Nanobody variants against a Rap1a domain protein

The target was a Rap1a immunity protein domain-containing protein from Alphaproteobacteria, possibly just one domain of it.

Target sequence: MRHLLLPAAAISLFAAPVQAMPVREFIARWTAVGKLGEMARLDPELRRLVNELEAILEAWRADVDKGKATGEPIACPPPRGQAKFDSDKLMAYFKALSPAEQEVELKDGLYAYLNKTYPCPMA

Starting nanobody sequence: EVQLVESGGGLVQPGGSLTLSCAASGSLFSKDPYAWYRQAPGKKRELVAGIGGSGKTLYMDSVKGRFTISRDNAKNSVYLQMNSLRAEDTAVYYCAAVRIRNSVLWDEYWGQGTLVTVSS

Here is the predicted structure of the unmutated complex.
């Protein structure tokens, strides 16, 4: 039998996971840009941080909708456009987490906050 | 529609002074924050000074004590008094304003810029 050199599996399609920002980093960046006070909205950093939150909120809303279709919603928010997002309450929640809890990805931290904020009624 | 027009830029010697003006057309939004930014060639735009609706001011460290931001709501204008100018202050200076809608939604307005050159 001839020895066949098998090519290594093409692992190049598994780039390193897109680095997700931990809650700890989000707190630090949000706090830093907040030192600009009312001028923070002119800094591209705040726009970047807000865009991260908005992307996660849209993903969360989609997961809520999926859960409704299966009868097991992860949360029960008001209809789209009726829920108000309060960044001060979010930051207070994140800052109250332990250092270990702040190492979770921002997406997971925001999901936990939103799910606690909009619990489903008991059946 | 809000438009911001900067004026007062020019050539000045080190140690000299200039006053930049930013005139708002339409509504100044007397409670809206304004800021001056600058951008030197090949560098990122950076905040120089800001003034909030309350009149509270903010300055970057390198300009504290030399630059003063002020507003005149009657003239719909914001000013940057620049004293003790240095070569590193050479940049295009931009006036900017924010109209806040809520914690995650706001409108930004930017002027076209005015050039300040500090040179011997």

Every structure and binding outcome described here was predicted by computation, not measured.

The first mutant combined L58G and W106Y, and its predicted affinity was severely compromised. In the starting binder, Leu58 of CDR2 lay against target Leu36 and Met39. Trp106 of CDR3 rested on target Arg41, Leu46, Arg47 and Val50 and hydrogen-bonded to the Arg41 backbone. The mutant could not be placed reliably on the target. Both substitutions removed nonpolar surface, so either could have been responsible.

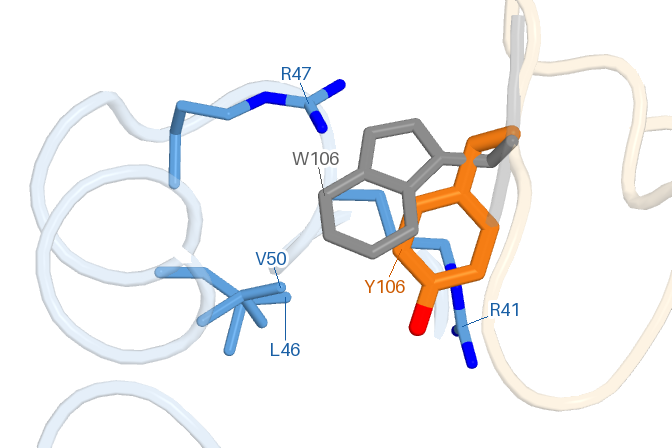
W106Y overlaid on the earlier pose, with the old side chain gray, the new one orange, and target Arg41, Leu46, Arg47 and Val50 blue. Only one of the repeated predictions is pictured each time, with dashes for its possible hydrogen bonds; a bond that most other predictions lack is treated as absent in the text.

The mutant with L58R and N102E showed poorer predicted binding and no dependable pose. Arginine brought a charge where leucine had met nonpolar target Leu36 and Met39, a plausible mismatch. Binder Asn102 in CDR3 had made no consistent contact, but its replacement may also have mattered.

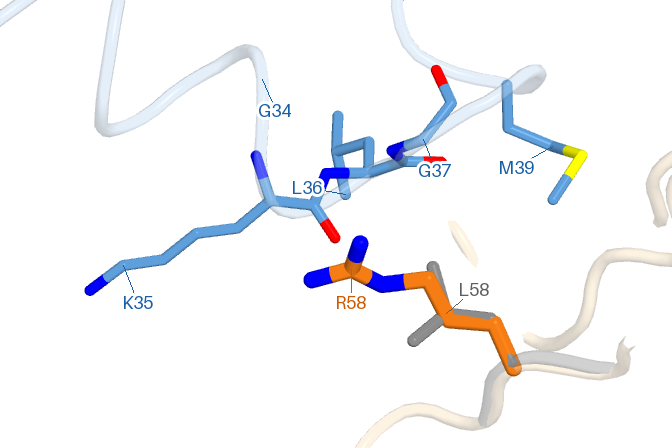
L58R overlaid on the earlier pose, near target Lys35, Leu36 and Met39.

Y34M with W106E left the binder's modelled hold looser, and its placement uncertain. Tyr34 in CDR1 had only grazed target Met39. The likelier cost was exchanging the broad ring of binder Trp106 for a carboxylate, which is expensive to bury beside target Leu46 and Val50.

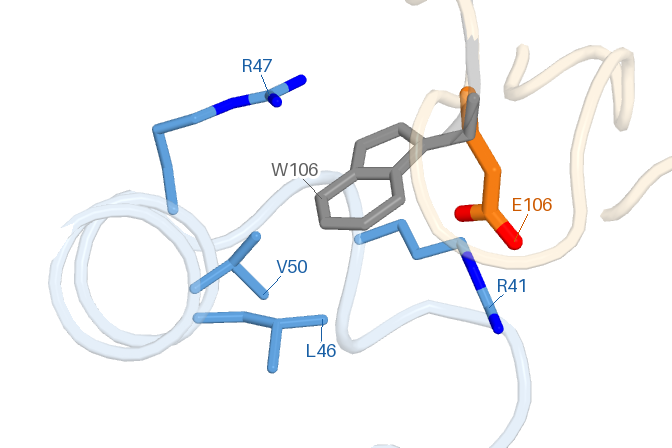
W106E overlaid on the earlier pose, with target Arg41, Leu46, Arg47 and Val50.

The CDR3 mutant carrying A97L and V98Q was computationally classified as affinity-reducing. Binder Ala97 had brushed target Leu42, while Val98 sat against target Arg41 and Leu42. Extra bulk or a polar amide may have suited that leucine poorly, though no trustworthy pose emerged to show it.

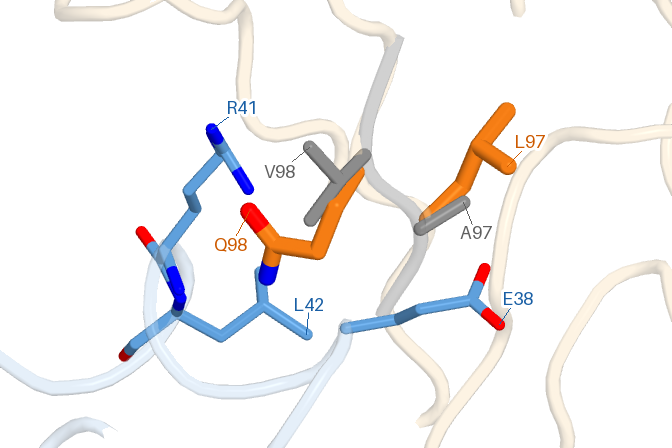
A97L and V98Q overlaid on the earlier pose, with target Glu38, Arg41 and Leu42.

W106L alone was compared with the working design, still the starting sequence, and its predicted binding was judged worse. Its contacts could not be established. Leucine is nonpolar, but lacks tryptophan's wide flat face and ring NH, so hydrophobicity alone appeared insufficient at this position.

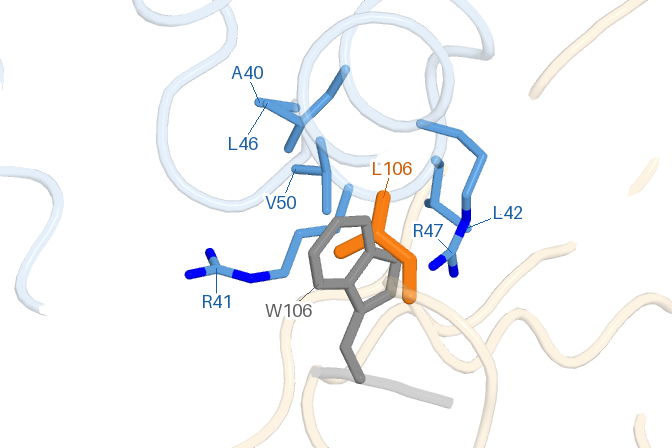
W106L overlaid on the earlier pose, with target Arg41, Leu42, Leu46, Arg47 and Val50.

When V104I was introduced into CDR3, predicted binding improved. Valine had scarcely reached target Val50 and Glu54, whereas isoleucine settled against target Val50 and Phe85. Neighbouring binder Ser103 also gained a hydrogen bond to the backbone of target Ser87. One extra carbon probably filled a nonpolar hollow more completely. This mutant became the working design.

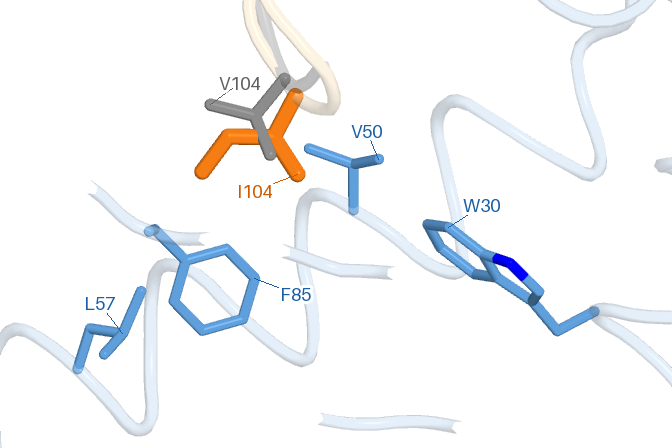
V104I with target Trp30, Val50, Leu57 and Phe85.

For L58W with W106A, computed affinity was heavily compromised, and no clear pose was found. Alanine removed the ring that had covered target Arg41, Leu46, Arg47 and Val50, while tryptophan at binder position 58 may have crowded target Leu36. The two effects could not be separated.

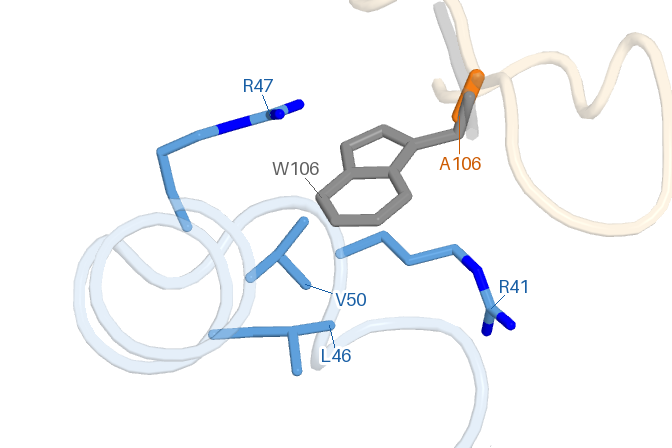
W106A overlaid on the earlier pose, with target Arg41, Leu46, Arg47 and Val50.

The mutant with G52A and I104V showed poorer modelled binding and an uncertain placement. Returning to valine presumably gave up the packing against target Val50 and Phe85. Binder Gly52 in CDR2 had lightly touched target Glu38 and Met39, and the effect of adding a methyl group there remained unknown.

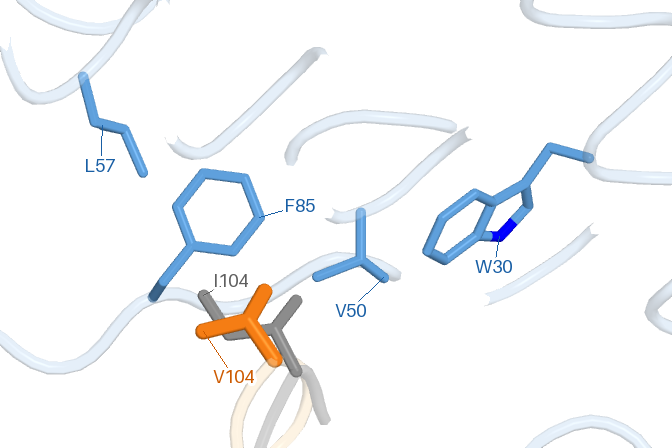
I104V with target Trp30, Val50, Leu57 and Phe85.

P33I made the predicted hold on the target tighter. In CDR1, proline had contacted target Glu38 and Met39; isoleucine kept both and also reached Leu42, probably covering this largely nonpolar helical surface better. Binder Ala35 replaced Ala96 against that leucine. Binder Asn102 gained a backbone hydrogen bond to target Arg41, while Trp106 lost its hydrogen bond to that residue. P33I was carried forward.

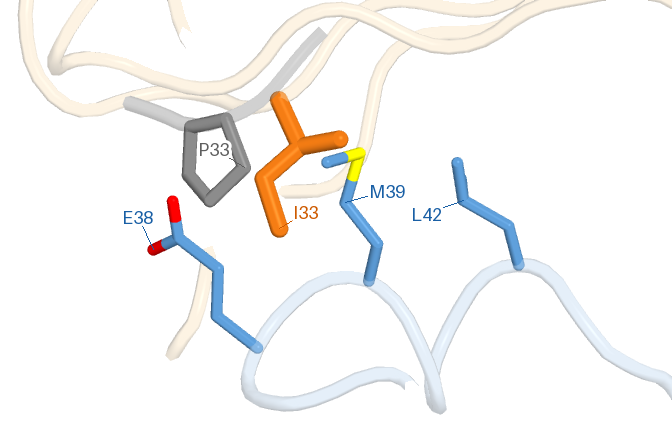
P33I with target Glu38, Met39 and Leu42.

The pair Y34L and N102S was classified as affinity-enhancing in the predictions, and both joined the working design. Binder position 34 had no persistent target contact before or after, and Ser102 kept the backbone hydrogen bond to target Arg41. The contacts did not explain the gain.

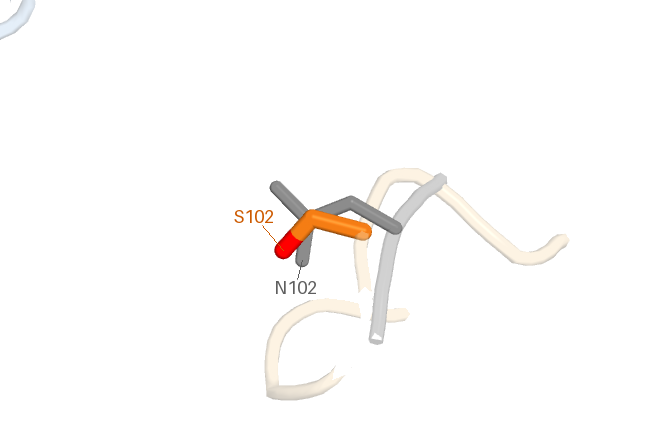
N102S, with no target residue near enough to be drawn.

Set against the working design, the mutant with I51Y and I104N was judged worse in computed binding. Binder position 51 in CDR2 skimmed target Met39 with either side chain. Asn104, however, lost isoleucine's packing and only grazed target Val50, Glu54, Phe85 and Ser87, suggesting that an amide suited this nonpolar patch poorly. New hydrogen bonds from binder Ser54 to target Glu38 did not compensate.

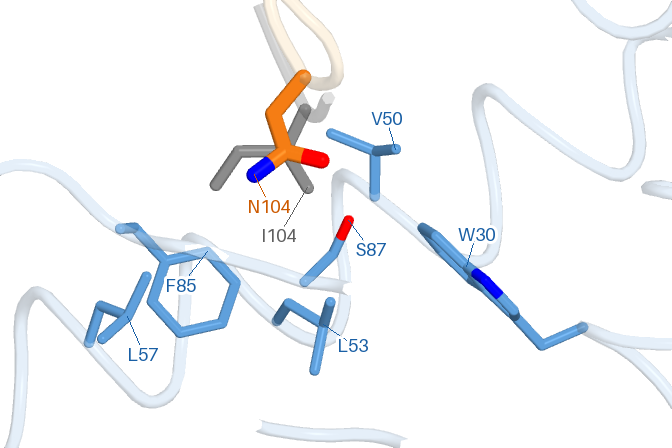
I104N with target Trp30, Val50, Leu53, Leu57, Phe85 and Ser87.

When the reversion I33P was introduced, predicted binding weakened. Proline retained target Glu38 and Met39 but lost Leu42, as did binder Ala35 and Leu47, while binder Ala96 and Val98 gained contact with it. Hydrogen bonding to target Arg41 was lost at binder Ser103 and restored at Trp106. This supported the inference that isoleucine's reach to the target leucine mattered.

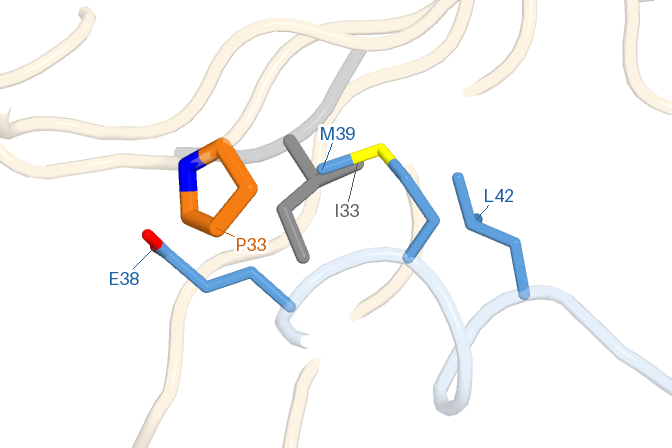
I33P with target Glu38, Met39 and Leu42.

With I51M and S103D, predicted affinity improved, and both were kept. Binder Met51 remained at the fringe of target Met39. Binder Ser103 had hydrogen-bonded to target Arg41, Phe85 and Ser87. Aspartate kept the Arg41 bond, lost the Phe85 bond, and nestled against Ser87, bonding to both its backbone and side chain. A carboxylate accepts several hydrogen bonds, which may have outweighed repulsion from nearby target Asp86, although neither substitution was tested alone.

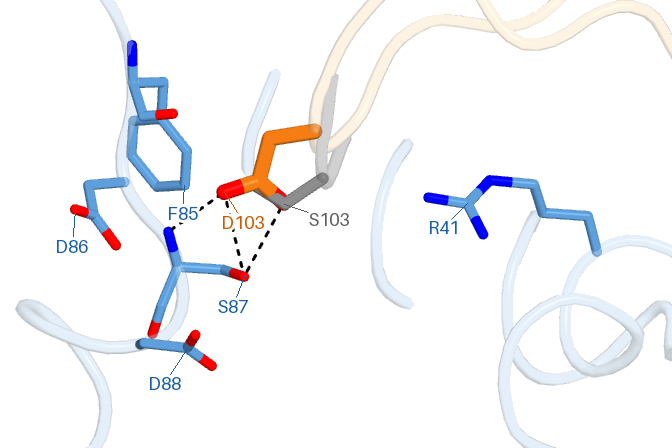
S103D with target Arg41, Phe85, Asp86, Ser87 and Asp88.

The mutant with L58I and I104E showed much poorer predicted binding. Binder position 58 still lay on target Met39, but Glu104 made only glancing contact with target Val50, Glu54 and Phe85. Binder Asp103 also lost its hydrogen bonds to target Ser87. A negative charge probably fitted badly on a nonpolar patch bordered by another glutamate.

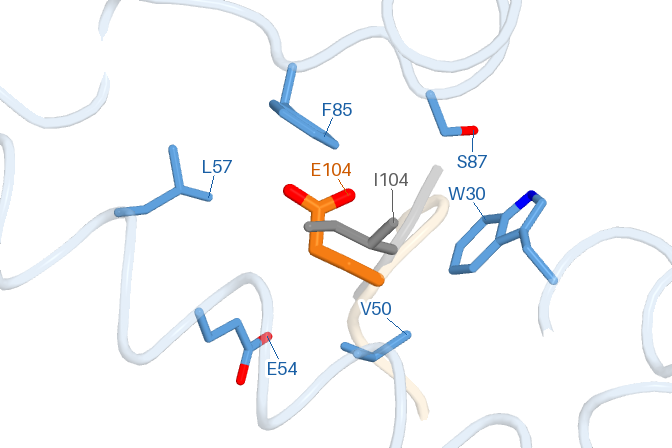
I104E with target Trp30, Val50, Glu54, Leu57, Phe85 and Ser87.

G53N with I104W left the modelled hold far looser. Binder position 53 in CDR2 kept its backbone hydrogen bond to target Glu38. Trp104 reached target Leu53 and Leu57 as well as Val50 and Phe85, but binder Asp103 no longer rested against target Ser87. Wider contact was therefore no guarantee of improvement. The large ring may have displaced the loop, or asparagine may have strained a backbone suited to glycine.

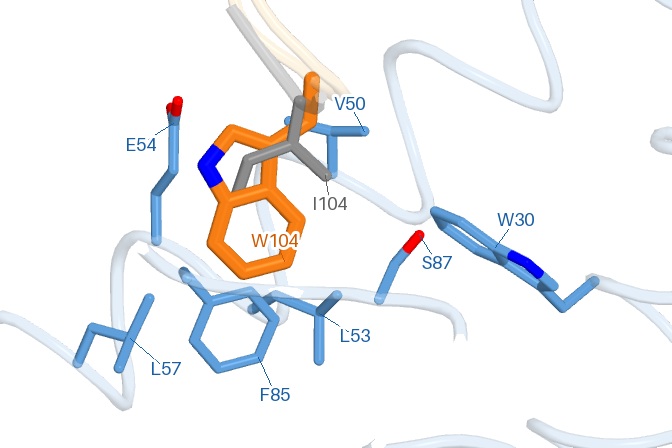
I104W with target Trp30, Val50, Leu53, Leu57, Phe85 and Ser87.

The best design overall carried P33I, Y34L, I51M, N102S, S103D and V104I. It had a confidently modelled interface and was predicted to bind far better than the start.

Final nanobody sequence: EVQLVESGGGLVQPGGSLTLSCAASGSLFSKDILAWYRQAPGKKRELVAGMGGSGKTLYMDSVKGRFTISRDNAKNSVYLQMNSLRAEDTAVYYCAAVRIRSDILWDEYWGQGTLVTVSS

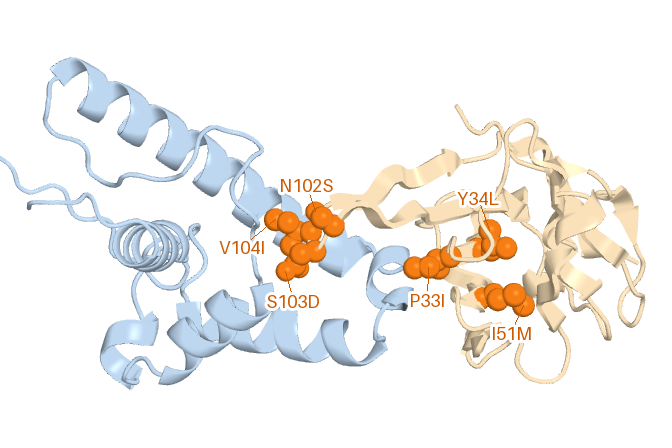
The final complex, with the target pale blue, the binder pale orange, and side chains that differ from the start as orange spheres.

Against this target, the predictions favoured nonpolar cover over the helical surface around Glu38, Met39 and Leu42. The binder supplied it through isoleucine in preference to proline at position 33, together with Ala35, Leu58 and framework residues Tyr37 and Leu47. In CDR3, they favoured Trp106 spread across target Arg41, Leu46, Arg47 and Val50, and the medium-sized, branched Ile104 against target Val50 and Phe85, with binder Val98 and Ile100 lying along target Arg41.

Polar contacts completed the favoured interface: the backbone of binder Gly53 with target Glu38, binder Asp103 with target Arg41 and Ser87, and a salt bridge from binder Glu108 to target Arg47. The predictions argued most directly against leucine at binder position 106, proline at 33 and valine at 104. On the weaker evidence of paired substitutions, they also discouraged the other replacements tried for Trp106 and Leu58, glutamine at 98, and polar, acidic or very bulky side chains at 104.